Swaps in a minibinder against ribosomal protein S19e

The target is archaeal 30S ribosomal protein S19e: MKQELSDQQIKAAILGKLKNRGCWGARYAPLDSLVRWLSKKIRRNGKRIRKLVNQLVNDGYVLLHKKGATISLNPKKSKEIIEYIKRF

The starting binder: NPLTENEKMNLLEARVEEAMYEAAGAGESAIRAIMREVAAGPEFASIEEGDIQFTLDAAAANVLYHIEDHPEDDPDPEKAKKLAAVLRKILQ

Here is the predicted structure of the unmutated complex.
Amino acid sequence: MKQELSDQQIKAAILGKLKNRGCWGARYAPLDSLVRWLSKKIRRNGKRIRKLVNQLVNDGYVLLHKKGATISLNPKKSKEIIEYIKRF
Amino acid sequence: NPLTENEKMNLLEARVEEAMYEAAGAGESAIRAIMREVAAGPEFASIEEGDIQFTLDAAAANVLYHIEDHPEDDPDPEKAKKLAAVLRKILQ
């Protein structure tokens, strides 16, 4: 019961925040603000969070826009995203 | 029935976006004050400060990128250009 979250739990938190704010497809959230928000919540520096965002991009779960300044959920992966949030 | 926390944050975002457009042409300190004045509304009192700040940032980004992507939508392009410049500073 450590305050340290797994990579999967951090990814689920990223996806969950975007889902709760309805950031699908063309409805963007600012990436720096998302990283800042999460880093304060889990007391983790932003480099690990950004690495995990990149993994989510590579896996097709999230989309980056505006030269990487903004992020949204990939609607083509909506079922997988919802299941990932539930699981972790 | 009462709004959920997520619904309150979405409402805050929308009201801040509207207030920034209405104040287009104002300087950075005025825009920051307007954003905080809207966030100080009693309907948002239960929202944690981290979520407030995220929502203000999201509203700023939405307005900035809409101005950049759809300049044809702006009836006063000079005010829109000034607002975009202010919002870029706020988002740094």

All structures and outcomes here are computed predictions, untested by experiment.

1. Q: How does p.Ala58Val, in the binder's third helix, alter the predicted interaction? A: It enhances it. Ala58 only grazes target Arg21 and Pro30, while valine lightly touches target Tyr28, Ala29 and Pro30. A slightly larger nonpolar side chain probably fills this space better. This variant becomes the parent, the design on which further swaps are made and against which they are judged.

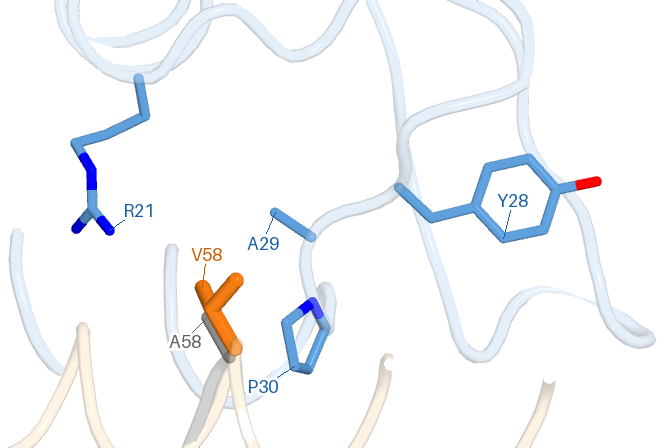
The p.Ala58Val swap, with the old side chain in gray, the new one in orange, and target Arg21, Tyr28, Ala29 and Pro30 in blue. These views use one predicted model apiece and draw its polar contacts as dashes; the text goes by what most predictions agree on, which may be fewer bonds.

2. Q: For predicted binding, is p.Tyr65Asn an upgrade or a downgrade? A: A downgrade. Tyr65, in helix 3, rests against target Lys66 and Thr70. Asparagine keeps the lysine contact and meets target Tyr28 but loses the threonine. Its small polar group may cover this surface less well than an aromatic ring. The parent stays.

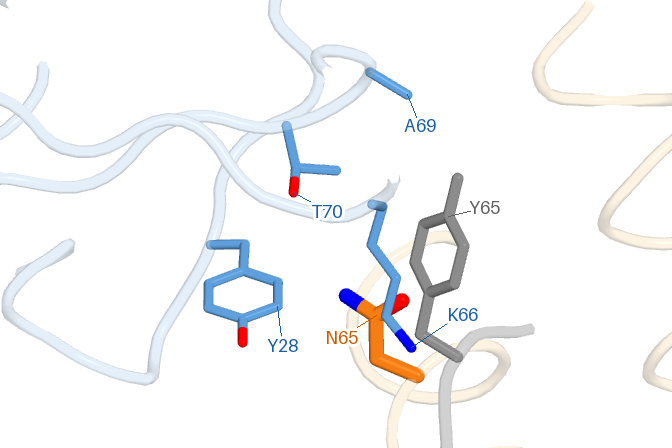
The p.Tyr65Asn swap beside target Tyr28, Lys66, Ala69 and Thr70.

3. Q: Is p.Met9Asp/p.Asp51Phe likely to hurt the interaction? A: Yes, it is predicted to hurt badly. In the parent, Met9 in helix 1 brushes target Lys17 and Arg21, while Asp51 in helix 3 forms a salt bridge with target Lys17 and a hydrogen bond with target Trp37. The variant cannot be placed reliably on the target and is dropped. Losing the aspartate's bonds is a plausible cause, but either swap could be responsible.

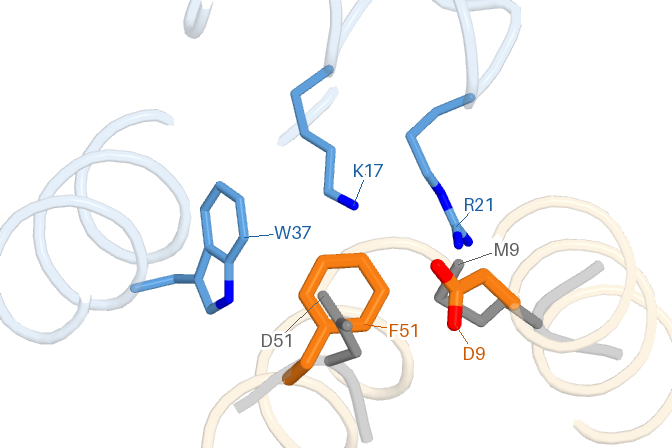
The p.Met9Asp/p.Asp51Phe swaps with target Lys17, Arg21 and Trp37.

4. Q: Is p.Asp57Asn bad news for binding? A: Yes, predicted binding suffers greatly. Asp57, in helix 3, sits against target Ser33, hydrogen-bonds to it and forms a salt bridge with target Arg36. Asparagine, similar in size but neutral, keeps the serine contacts and loses the bridge, which suggests that the charge matters. The parent keeps Asp57.

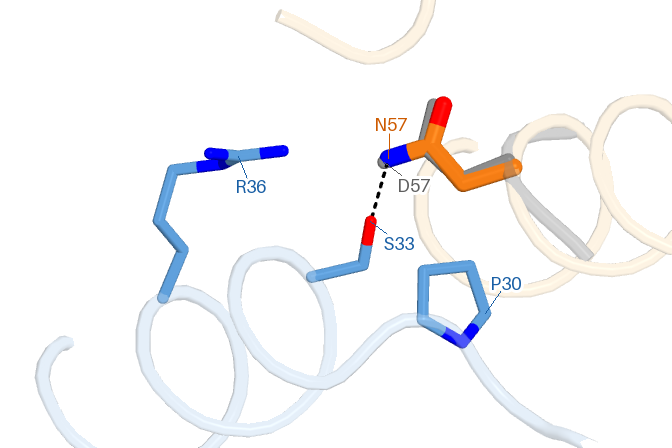
The p.Asp57Asn swap near target Pro30, Ser33 and Arg36.

5. Q: Is p.Val58Phe neutral as far as binding goes? A: No, it is predicted to be detrimental. The ring replaces valine's light contacts with closer ones to target Arg21, Cys23, Arg27 and Ala29, but binder Thr55 stops resting against target Arg21. The added bulk may disturb how helix 3 sits. Valine stays.

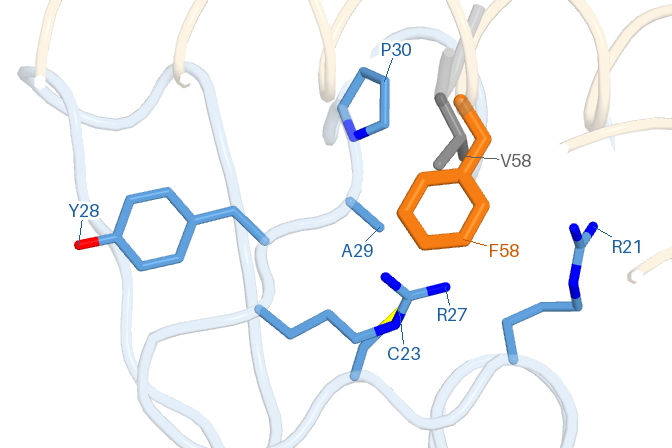
The p.Val58Phe swap among target Arg21, Cys23, Arg27, Tyr28, Ala29 and Pro30.

6. Q: In which direction does p.Thr4Ser/p.Asn6Asp shift predicted affinity? A: Neither; it is about unchanged. Binder position 4, in a loop, makes no lasting target contact with either side chain. At position 6, in helix 1, aspartate lies against target Asn20 as asparagine does. Binder Thr55 loses its packing against target Arg21 without an evident net cost. Neither swap is kept.

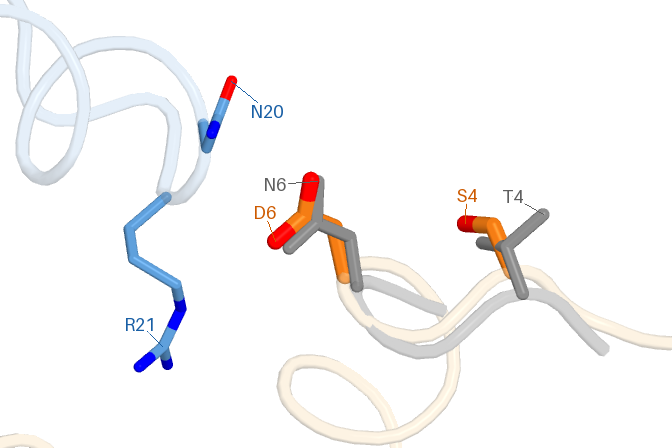
The p.Thr4Ser/p.Asn6Asp swaps with target Asn20 and Arg21.

7. Q: How does p.Glu18Gln/p.Glu68Val alter the interaction? A: The modelled interaction is enhanced. Neither position 18 in helix 1 nor position 68 in helix 3 touches the target consistently, before or after, so contacts do not explain the gain. Both swaps remove a negative charge, which might affect the binder's own fold or electrostatics, but their contributions cannot be separated. Both pass into the new parent.

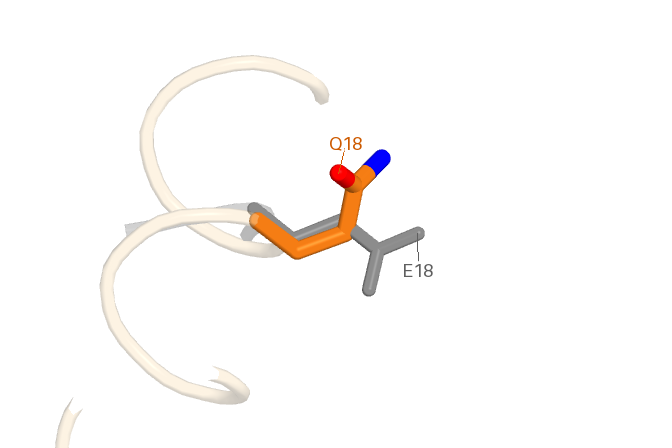
The p.Glu18Gln swap, with no target residue near enough to be drawn.

8. Q: Is p.Asp57Glu/p.Leu91His an upgrade or a downgrade for binding? A: A predicted downgrade. Glutamate preserves the contacts with target Ser33 and the salt bridge to target Arg36, while histidine in helix 4 loses Leu91's faint touch on target Pro30. The longer acid may fit less comfortably, or the leucine may matter to the binder's packing; this pair cannot tell us which. The parent is unchanged.

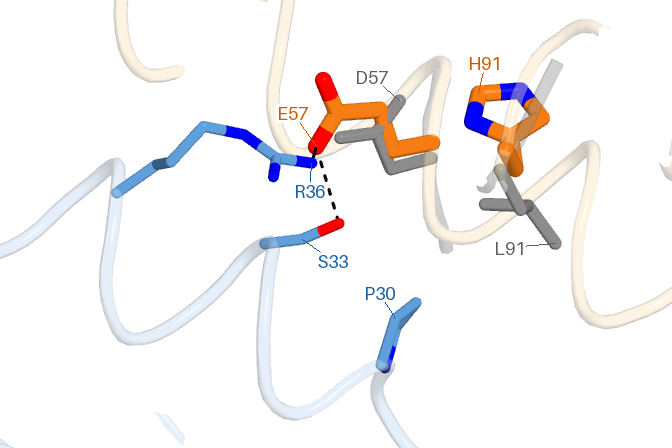
The p.Asp57Glu/p.Leu91His swaps near target Pro30, Ser33 and Arg36.

9. Q: Is p.Gly50Asp/p.Val58Thr likely to hurt the interaction? A: No, it is expected to stay about the same. In helix 3, Gly50 only skims target Trp37, whereas aspartate lies against target Lys40 and forms a salt bridge with it. Thr58 settles against target Pro30. Elsewhere, binder Glu48 pairs with target Lys41, and target Arg21 gains hydrogen bonds with binder Asn6 and Asn10 while losing its bond with binder Thr55. Gains and losses may cancel, and the variant is not carried forward.

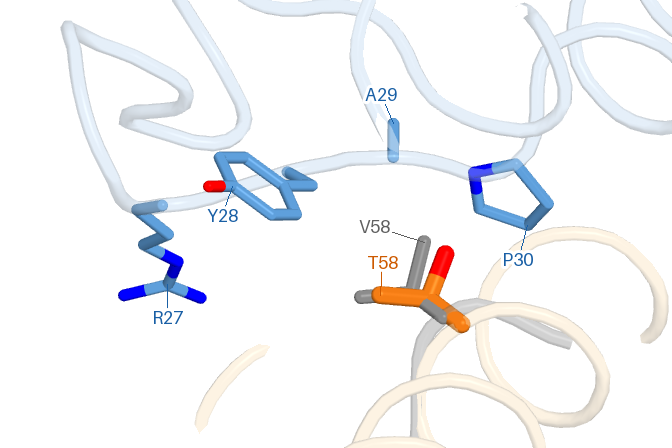
The p.Val58Thr swap beside target Arg27, Tyr28, Ala29 and Pro30.

10. Q: Is p.Asp69Gly bad news for binding? A: Yes, computed binding suffers severely. Asp69, in helix 3, forms a salt bridge with target Lys66, and glycine holds no lasting contact. The lost charge pair probably matters, and glycine's flexibility may also loosen the helix. The parent keeps Asp69.

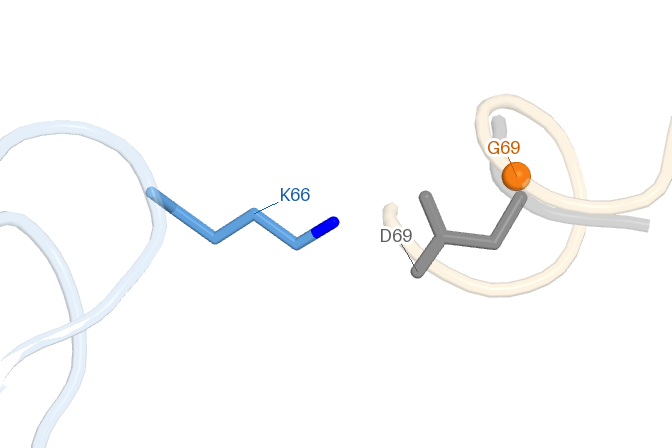
The p.Asp69Gly swap with target Lys66.

11. Q: Is p.Asp57Leu a neutral change for binding? A: No, it is predicted to be highly detrimental. Leucine branches like aspartate, but its nonpolar side chain can neither hydrogen-bond to target Ser33 nor pair with target Arg36. That may be why no dependable bound arrangement emerges. The swap is discarded.

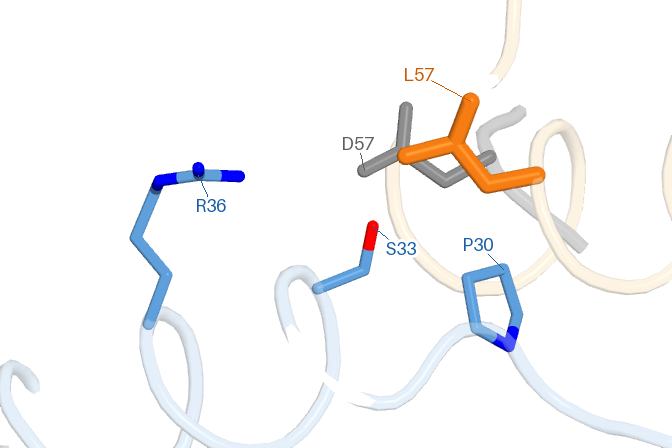
The p.Asp57Leu swap near target Pro30, Ser33 and Arg36.

12. Q: Which way does p.Asp57Gln shift predicted affinity? A: Sharply downward. The binder's placement becomes too uncertain to assign new contacts. Glutamine could in principle hydrogen-bond to target Ser33, but it is longer than aspartate and offers target Arg36 no charge, so polarity alone seems insufficient. The parent stands.

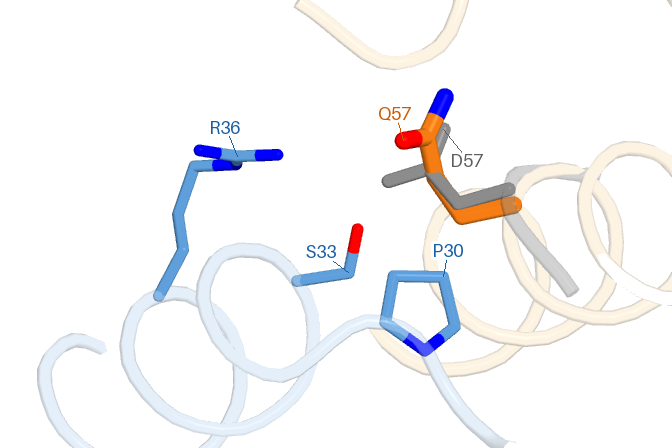
The p.Asp57Gln swap beside target Pro30, Ser33 and Arg36.

13. Q: How does p.Val58Tyr alter the interaction? A: The predicted interaction is diminished. Where valine brushes target Tyr28, Ala29 and Pro30, tyrosine presses against target Arg21, Cys23 and Ala29 and hydrogen-bonds to the arginine's backbone. Binder Met9 meanwhile loses its packing against that arginine. As with phenylalanine, a large ring seems to win contacts at its neighbours' expense. Valine is retained.

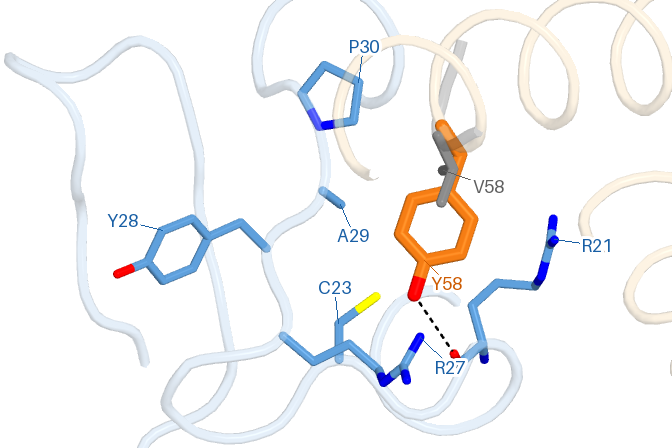
The p.Val58Tyr swap among target Arg21, Cys23, Arg27, Tyr28, Ala29 and Pro30.

14. Q: For predicted binding, is p.Glu17Gln an upgrade or a downgrade? A: An upgrade. Neither side chain at this helix 1 position stays in touch with the target, so the effect is probably indirect. Elsewhere, binder Val58 settles against target Ala29, and binder Asn10 gains a hydrogen bond to target Arg21 as binder Thr55 loses one. Removing the charge may subtly change how the binder sits. This variant becomes the parent.

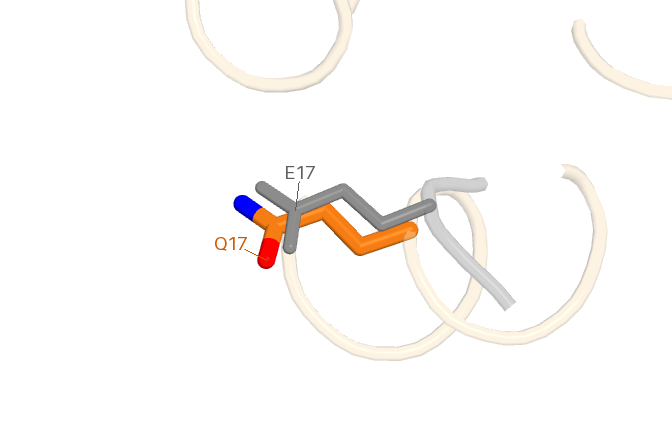
The p.Glu17Gln swap, with no target residue close enough to show.

15. Q: Is p.Gly50Asp likely to hurt the interaction? A: No, it is predicted to help. Glycine's faint contact with target Trp37 gives way to packing and a salt bridge with target Lys40, the likely source of the gain. Binder Asn6 also gains hydrogen bonds to target Arg21, while binder Glu13 loses its salt bridge to that residue. The result hints that Thr58 offsets this benefit in variant 9, although the parents differ at position 17. Asp50 joins the parent.

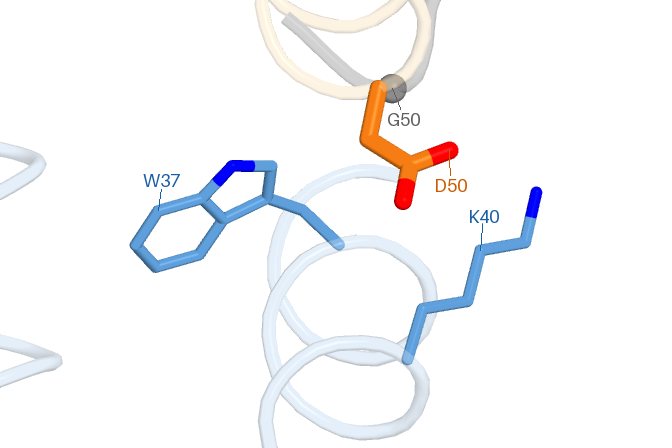
The p.Gly50Asp swap with target Trp37 and Lys40.

16. Q: Is p.Asp69Arg bad news for binding? A: Yes, modelled binding suffers heavily. Arginine gives up the salt bridge to target Lys66 and instead lies against target Ala26 and Tyr28, hydrogen-bonding to the alanine's backbone and to the tyrosine. Binder Glu13, Asp51 and Asn62 gain contacts with target Arg21, Lys41 and Arg27, respectively, but these do not compensate. Together with the glycine result, this suggests that target Lys66 needs an acidic partner. Asp69 stays.

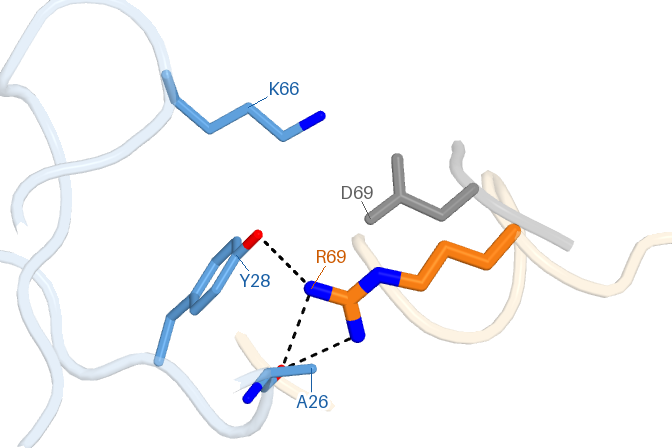
The p.Asp69Arg swap near target Ala26, Tyr28 and Lys66.

17. Q: Is p.Phe54Glu neutral as far as binding goes? A: No, it is expected to be very detrimental. Phe54, in helix 3, nestles among target Lys17, Arg21, Ser33, Leu34 and Trp37, and with glutamate no reliable complex is predicted. Despite the nearby positive charges, the leucine, the tryptophan and the carbon stems of the basic residues probably form a greasy pocket that suits a ring far better than an acid. The parent keeps Phe54.

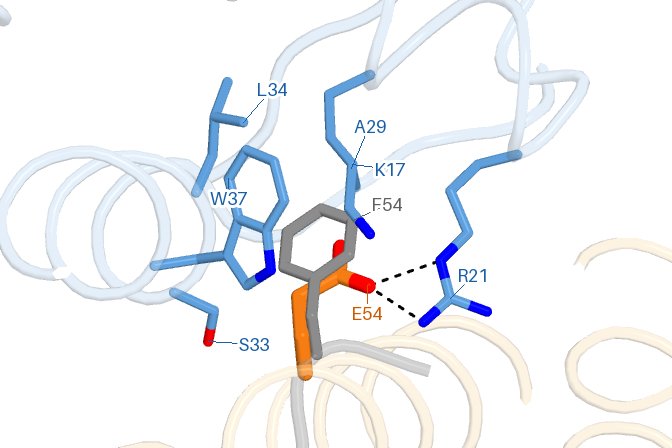
The p.Phe54Glu swap among target Lys17, Arg21, Ala29, Ser33, Leu34 and Trp37.

18. Q: In which direction does p.Phe54Tyr/p.Asp57Met shift predicted affinity? A: Steeply downward. Tyrosine stays in the pocket but loses target Arg21, and methionine touches target Ser33 without the hydrogen bond or the bridge to target Arg36. Binder Asn6 loses its bonds to target Arg21, and binder Val58 shifts from target Ala29 to Pro30, which binder Leu91 now also leans on. The other swaps at position 57 suggest that methionine could explain the drop, but tyrosine's share is unknown. Neither is kept.

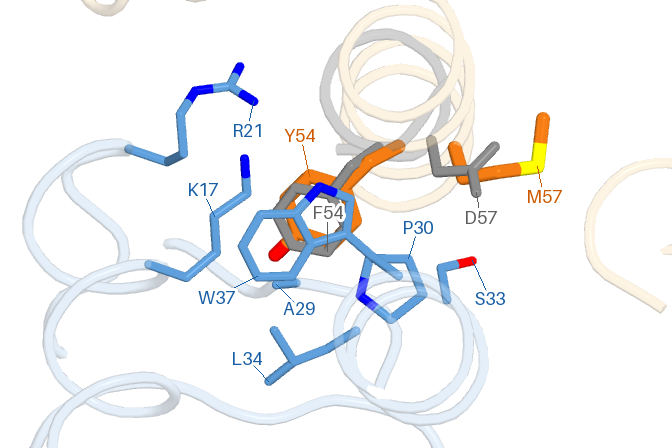
The p.Phe54Tyr/p.Asp57Met swaps with target Lys17, Arg21, Ala29, Pro30, Ser33, Leu34 and Trp37.

The best design overall is variant 15, which carries p.Glu17Gln/p.Glu18Gln/p.Gly50Asp/p.Ala58Val/p.Glu68Val. It is predicted to be far better than the starting binder, and its interface is modelled with confidence.

Its sequence: NPLTENEKMNLLEARVQQAMYEAAGAGESAIRAIMREVAAGPEFASIEEDDIQFTLDVAAANVLYHIVDHPEDDPDPEKAKKLAAVLRKILQ

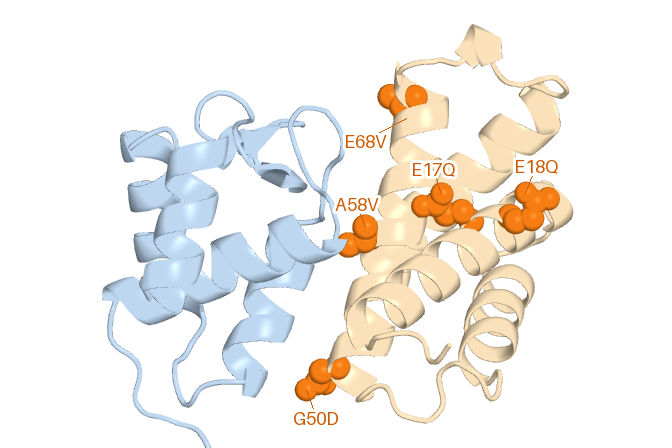
The final complex, with the target in pale blue, the binder in pale orange, and side chains that differ from the start as orange spheres.

Against this target, the predictions favor a binder whose third helix combines a nonpolar center with acids facing the target's basic residues. Binder Phe54 fills the pocket by target Leu34 and Trp37, binder Val58 and Ala61 meet target Ala29 and Pro30, and the ring of binder Tyr65 covers target Tyr28, Lys66 and Thr70. Binder Asp50, Asp51, Asp57 and Asp69 pair with target Lys40, Lys17, Arg36 and Lys66, respectively. In helix 1, Asn6, Met9 and Asn10 engage target Arg21, and Glu13 pairs with target Arg27. Away from the interface, the predictions favor glutamine over glutamate at binder position 17, and neutral residues at 18 and 68 taken together.

They disfavor removing the negative charge at binder position 57 or 69, putting an acid at 54, shrinking Tyr65 to asparagine, or placing an aromatic ring at 58, where compact valine fares better despite its lighter contacts.